Student: The target is BetI, a helix-turn-helix transcriptional regulator from Vibrio, and the binder is an 81-residue minibinder.

Target sequence: MPKVGMPNIRKPQLVQATMTVIDRVGLHSASISLISREAGVSSGIINHYFGGKHELLQETMREILRQLSSTVTAKLNDLPKTAHVQRINAIIDGNFVGYQARRKVANTWLAFWCYSAHDTELKRLQKVNEKRLISHLKIELKAMFEPEQADIIVMGIASLIDGLWLRGTLSPEGIDVGKARLIINDYLDKQLTFYSQKQTYES

Starting binder: MSDEELSRRIEEIAKEVRKELGPKAPMREVMKETLRRAVEEGLSSEEDAEKIAKALSRVVDSATFADLVELLQRLTVYLRR

Computed backbone of the complex, before any changes:
């Protein structure tokens, strides 16, 4: 029987093993030895495909970000471009539901943020992720608010997404998507009513 | 009345209004009539209904019916509290 392309099979396998090890023993204690054992491969294979633990974390984060972007884009493509409320909810859900809600993924995000202070590629990946989030939100919020107001509210919502995700990740109960959605939409509703009143007073 | 009951009744009114006005009715007209009936039923005040209509004035003409219903539910609950 012909073997399926070995590098393509081994990358997803090693990414999953990396997340599993980080989740089980923490970032500091995660080693190439533990990851190779978890993946069922030799440490030499990891060095060959990735160059080491550092590069393996970078590749693991690329996969996590690819999954995030793919999920949000798929949800948005399933919705009319004029369904702004549904599209905002899809952006929220994509950051909190499914793959991104898994404990292994969350603990890898914490490792990513810890390392990004000292790693140029991880800093670049964080900037790309932030720009993607802001761009998606901005499209929808400009339909609801004047441009200057929308820019402020985009940053507010993006900050709530990050903060609620972080607080949920650090919580023993995990991420509560329903509560996160409630908090973010409550913020949005308050902005809608506030800025409509401000328009009235200016006349 | 609980927030869930209020939200459900707002949705019911919006669906009734859409059915009566027809599938091609502008969302602004669906919004206006839904708010008028919500006030008539004591679900909202005239003051709150006016705030809701103003808050949605920018988006309502491009909104889907599903978006309109969700916004009407959320803002009615928010302002009633």
């Amino acid at each position: 029987m012909p073997k399926v392309g070995m590098p393509n099979i081994r990358k997803p396998q090693l990414v999953q093993a990396t997340m599993t090890v980080i989740d089980r023993v923490g970032l500091h204690s995660a080693s190439i030895s533990l990851i190779s054992r978890e993946a069922g491969v030799s440490s030499g294979i990891i060095n060959h495909y990735f160059g080491g633990k550092h590069e393996l974390l970078q590749e693991t984060m690329r996969e996590i970000l690819r999954q995030l972007s793919s999920t949000v884009t798929a949800k948005l493509n399933d919705l009319p471009k004029t369904a702004h409320v549904q599209r905002i909810n899809a952006i929220i859900d994509g950051n909190f539901v499914g793959y991104q809600a898994r404990r292994k993924v969350a603990n890898t995000w914490l490792a990513f943020w810890c390392y990004s202070a000292h790693d140029t590629e991880l800093k670049r990946l964080q900037k790309v992720n932030e720009k993607r989030l802001i761009s998606h939100l901005k499209i929808e919020l400009k339909a609801m608010f004047e441009p200057e107001q929308a820019d402020i509210i985009v940053m507010g919502i993006a900050s709530l997404i990050d903060g609620l995700w972080l607080r949920g990740t650090l919580s023993p109960e995990g991420i509560d998507v329903g509560k996160a959605r409630l908090i973010i939409n409550d913020y949005l509703d308050k902005q809608l009513t506030f800025y409509s009143q401000k328009q009235t007073y200016e006349s | 009345m609980s927030d869930e009951e209020l939200s459900r009744r707002i949705e019911e009114i919006a669906k009734e209004v859409r059915k009566e006005l027809g599938p091609k009715a502008p969302m602004r007209e669906v919004m206006k009539e839904t708010l008028r009936r919500a006030v008539e039923e004591g679900l909202s005040s005239e003051e709150d209904a006016e705030k809701i209509a103003k808050a949605l004035s920018r988006v309502v003409d491009s909104a889907t019916f599903a978006d309109l219903v969700e916004l009407l539910q959320r803002l009615t609950v928010y302002l009633r509290r």

Where is the site?

Tutor: It spans the target's helices and loops around P80 to N89, K142 to E146, and N185 to Q197. All structures and changes in binding here come from computation, not measurement. Each mutant is compared with the best design so far, the template.

Student: What does A63Y do to the binder?

Tutor: It is predicted to impair binding. A63, in a loop, only grazes target T82, and with tyrosine the binder cannot be placed reliably. The ring may be hard to accommodate there.

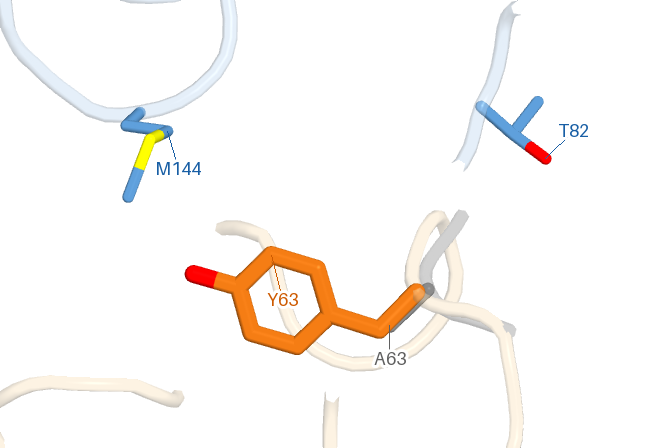
A63Y near target T82 and M144, with the old side chain gray, the new one orange and target residues blue. Each close-up shows one of several predicted models, with close polar atoms joined by dashes; only those that persist from model to model count as bonds in the text.

Student: How about R58V+L75V?

Tutor: Predicted affinity decreases. Loop residue R58 lies against target A143 through E146, hydrogen-bonding to the F145 backbone and forming a salt bridge with E146, while L75 in helix 4 rests on target D189. The mutant has no dependable pose. Valine cannot supply arginine's polar contacts, but either substitution could be responsible.

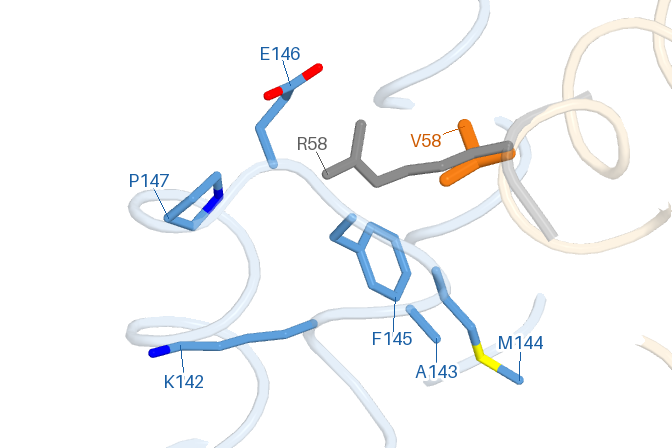
R58V superimposed on the template's pose, with target K142 through P147.

Student: And L75F?

Tutor: The calculation disfavors it. Leucine fits against target D189, whereas phenylalanine leaves the binding mode uncertain, perhaps because a rigid ring needs more room.

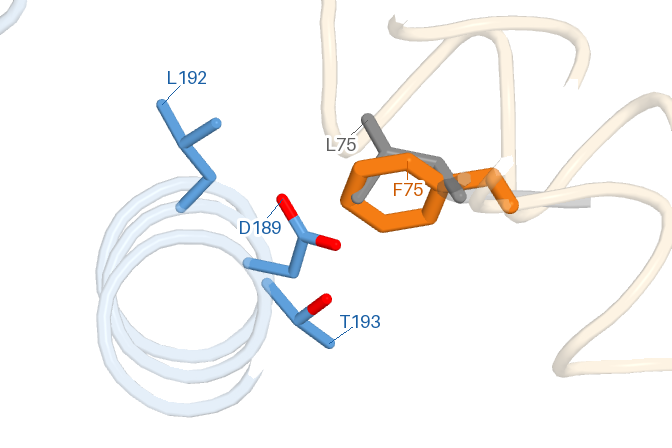
L75F with target D189, L192 and T193.

Student: What happens with R74Y?

Tutor: It is predicted to be deleterious. From helix 4, R74 hydrogen-bonds to target N185 and pairs with the negative charge of D189. Tyrosine cannot form that salt bridge, which may be why no convincing complex emerges.

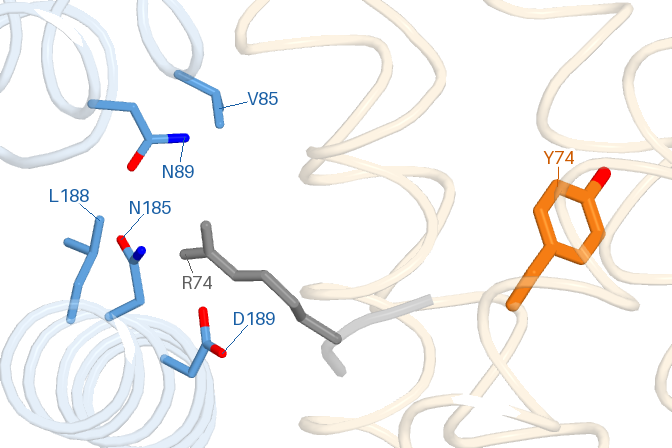
R74Y overlaid on the template's pose, near target N185, L188 and D189.

Student: What about A66E?

Tutor: It is predicted to improve binding and becomes the template. Both side chains at this helix 4 position merely brush target Q86, so local contacts do not explain the gain. Elsewhere, binder R58 adds a hydrogen bond to the target's K142 backbone, and binder V59 meets target A143.

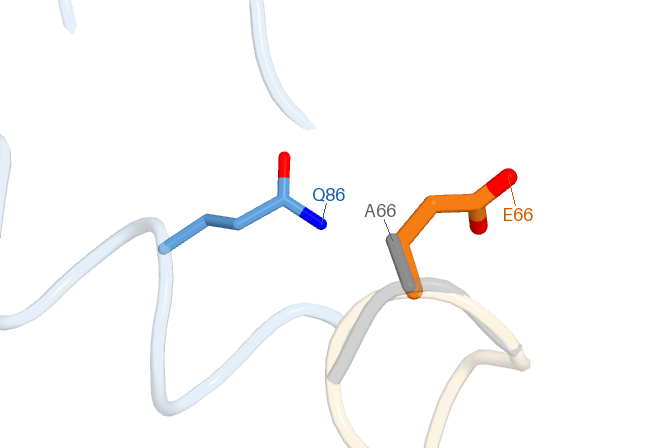
A66E beside target Q86.

Student: How does V59F fare?

Tutor: Predicted affinity increases, and F59 is carried forward. Valine in this loop touches target A143 and M144; phenylalanine keeps M144 and trades A143 for H84 and V85. The larger hydrophobic side chain seems to bridge separate stretches of the site.

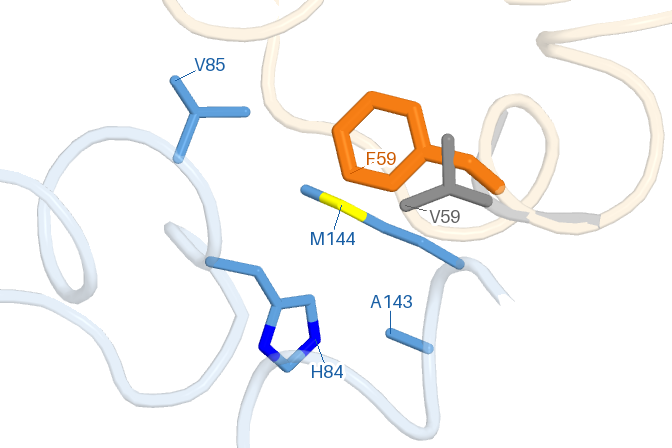
V59F among target H84, V85, A143 and M144.

Student: And T64E+E66D?

Tutor: The pair is predicted to be neutral, so the template stays. In the loop, E64 keeps threonine's packing against target T82 and A83 and adds a hydrogen bond to T82. D66, like E66, hardly reaches target Q86. Binder D67 gains a hydrogen bond to Q86, while binder A55 loses target T193, so gains and losses may cancel.

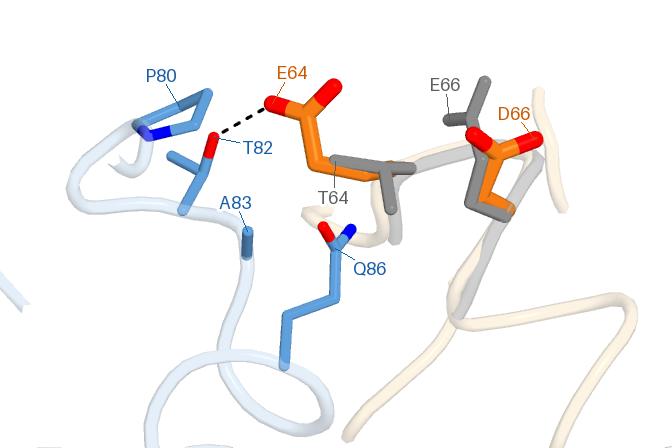
T64E+E66D with target P80, T82, A83 and Q86.

Student: What comes of R58A+R74G?

Tutor: It is predicted to be very harmful. The salt bridges to target E146 and D189 vanish, along with the arginines' hydrogen bonds, and the binder sits differently. A58 has no lasting contact, and G74 only skims target H136. Glycine may also weaken helix 4.

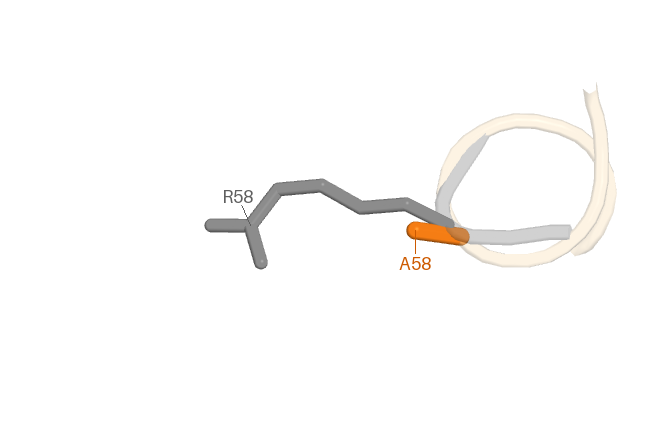
R58A with the old binder laid onto the new pose, and no target residue near enough to draw.

Student: What about F59I+R81I?

Tutor: This mutant is disfavored by the calculation. I59 retains target H84 and M144 but loses V85, while the binder's terminal residue 81 makes no persistent contact in either form. Isoleucine's shorter reach is a plausible cause, though the pair does not isolate it.

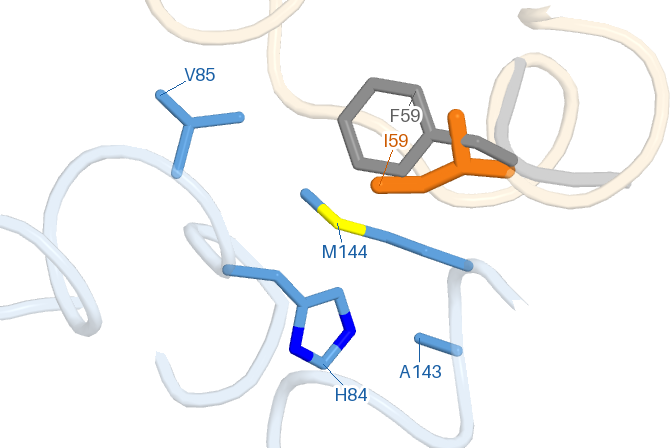
F59I with target H84, V85, A143 and M144.

Student: And K54R+A55P?

Tutor: Together they are predicted to impair binding. In helix 3, R54 settles against target S196, which lysine only grazes, and P55 keeps target L192 but exchanges T193 for S196. Binder D67 gains a hydrogen bond to target Q86, but R58 loses target K142 and A143, and F59 loses target H84. Proline may distort the helix and shift the following loop.

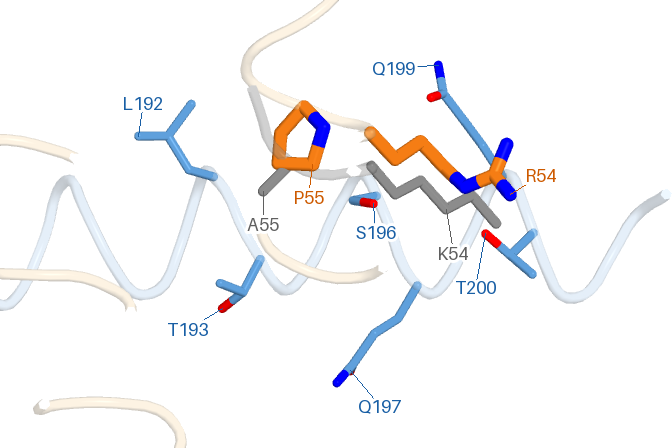
K54R+A55P near target L192, T193, S196 and T200.

Student: What does D67L do?

Tutor: Predicted affinity decreases sharply. D67 in helix 4 nestles against target A83 and V85 and hydrogen-bonds to the backbone of H84, V85 and Q86. A target helix begins there, and its exposed backbone NH groups would suit a carboxylate. Leucine cannot accept those bonds, and the mutant finds no reliable placement.

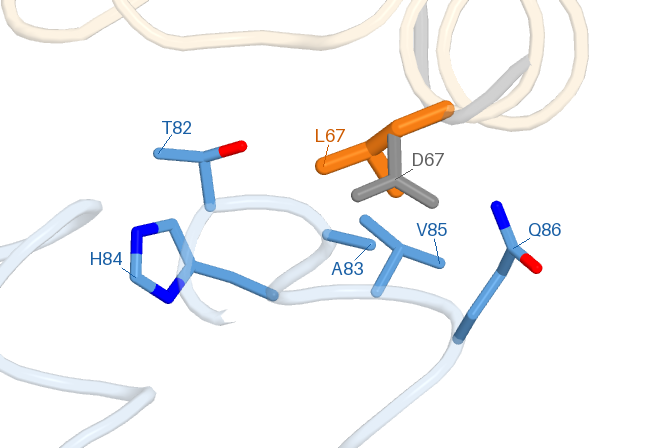
D67L superimposed on the template's pose, with target T82 through Q86.

Student: How about S62T?

Tutor: It is predicted to be harmless but brings no gain, so it is not kept. Serine and threonine at this loop position both make only glancing contact with target T82.

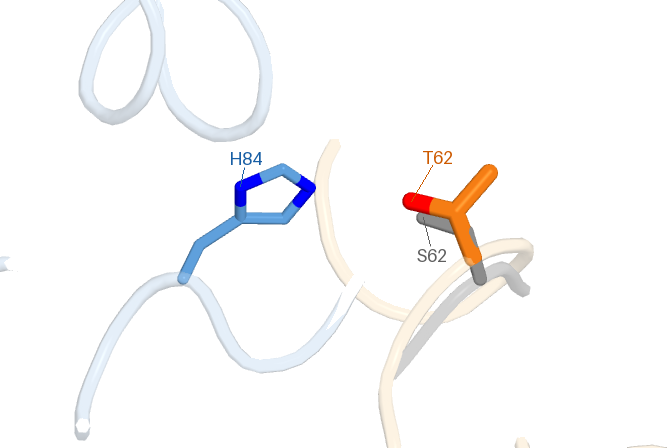
S62T with target H84.

Student: And A55M+L71Y?

Tutor: The calculation strongly disfavors the pair. A55 sits against target L192 and T193, and L71 in helix 4 against target V85. With both enlarged, the binder's position becomes uncertain. Crowding is a reasonable guess, at either position or both.

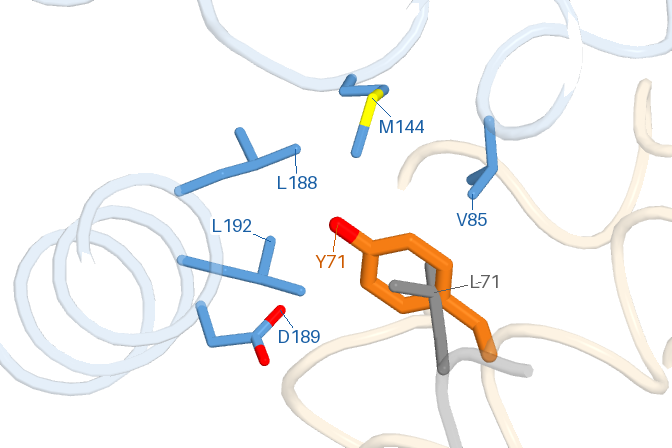
L71Y among target V85, M144, L188, D189 and L192.

Student: What happens with P23K+Y78N?

Tutor: It is predicted to be beneficial, and both substitutions enter the template. Y78 in helix 4 leans on target K190 and T193, while the smaller N78 keeps only K190. Binder loop position 23 has no stable contact before or after. These contacts do not explain the gain or show which substitution supplies it.

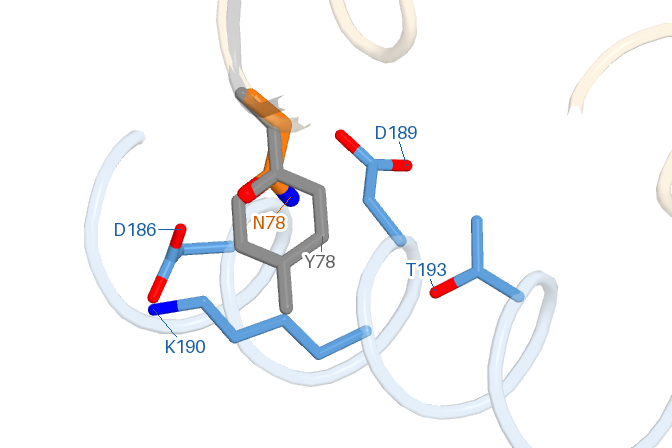
Y78N with target D186, D189, K190 and T193.

Student: What about A55Q+R74D?

Tutor: It is predicted to impair binding severely, and no trustworthy pose results. Aspartate replaces the positive partner of target D189 with a second negative charge, probably causing repulsion. Glutamine also brings polar bulk where alanine meets target L192 and T193.

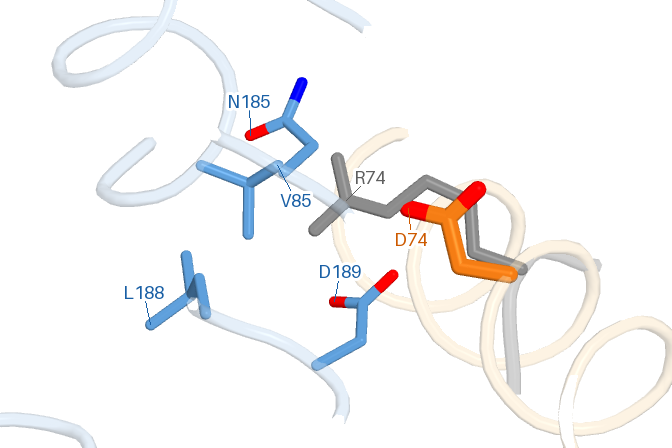
R74D overlaid on the template's pose, with target V85, N185, L188 and D189.

Student: And S62T+A63M?

Tutor: This pair is predicted to be helpful and is carried forward. The T62 backbone hydrogen-bonds to target T82, which serine only brushes, and M63 lightly touches T82 where the template's alanine has no lasting contact. Binder F59 and L71 now reach target L192, and N78 hydrogen-bonds to target D189, although R58 loses target A143 and F59 loses target H84. S62T alone is predicted to be neutral on an earlier template, which suggests that methionine or the combination matters. Methionine's flexible chain may fit where tyrosine does not.

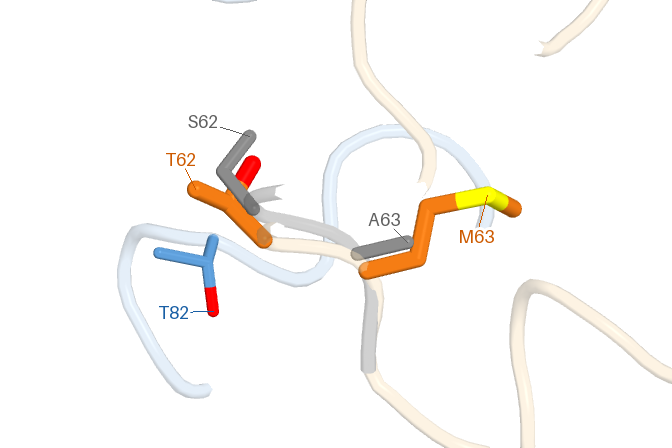
S62T+A63M beside target T82.

Student: What comes of A55E+D67A?

Tutor: It is predicted to be highly deleterious, and the binder's placement is left in doubt. Alanine cannot make the hydrogen bonds that D67 forms with the backbone of target H84, V85 and Q86 and with the Q86 side chain. Glutamate meanwhile puts a larger, charged group where A55 rests on target L192 and T193. The result agrees with D67L, but either substitution could contribute.

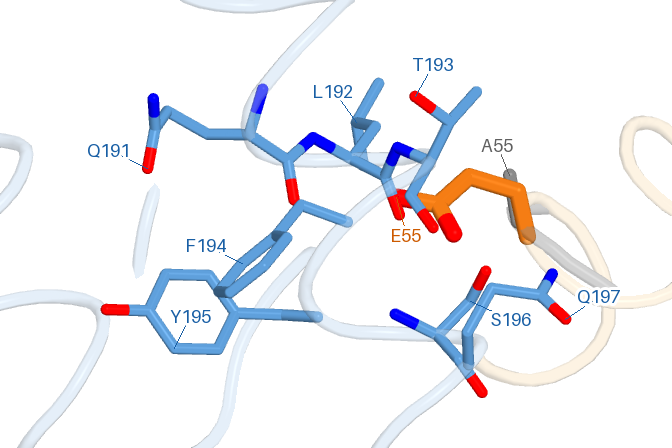
A55E superimposed on the template's pose, with target Q191 through Q197.

Student: How does F59I+Q73E fare?

Tutor: Predicted affinity decreases greatly, so the template stands. F59 spans target M144 and L192, whereas I59 touches A143 and M144, and binder L71 also loses L192. Position 73 in helix 4 has no sustained contact either way. Poorer hydrophobic packing would fit both mutants containing F59I, but the added charge could contribute.

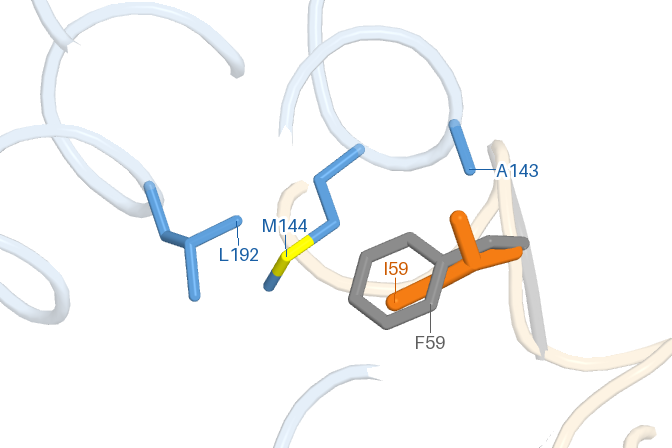
F59I with target A143, M144 and L192.

Student: Which design is best overall?

Tutor: It carries P23K+V59F+S62T+A63M+A66E+Y78N. The calculation strongly favors it over the starting binder, and its interface is modelled with confidence.

Final binder: MSDEELSRRIEEIAKEVRKELGKKAPMREVMKETLRRAVEEGLSSEEDAEKIAKALSRFVDTMTFEDLVELLQRLTVNLRR

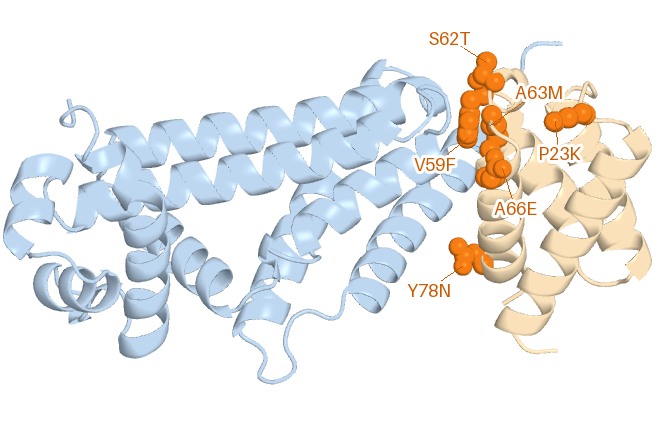
The whole final complex, with the target pale blue, the binder pale orange and the side chains that differ from the start as orange spheres.

Student: What does this target want from a binder?

Tutor: The predictions favor three charged anchors on the binder: D67 against the backbone of target H84 to Q86, R74 with target N185 and D189, and R58 along target M144 to E146. The case for R58 is less direct, since it only changes alongside another residue.

Between these anchors they favor hydrophobic side chains of fitting size: an aromatic F59 on target M144 and L192, L71 on target V85 and L192, L75 against target D189, and a small A55 on target L192 and T193. At the edges they favor E66, the T62 and M63 pair near target T82, and N78 near target D189, though N78's effect cannot be separated from that of binder K23.

They argue against removing or reversing the anchors' charges, and against tyrosine at binder position 63 or phenylalanine at 75. On the evidence of paired substitutions only, they also disfavor isoleucine in place of F59, tyrosine at 71, and proline or longer side chains at 55.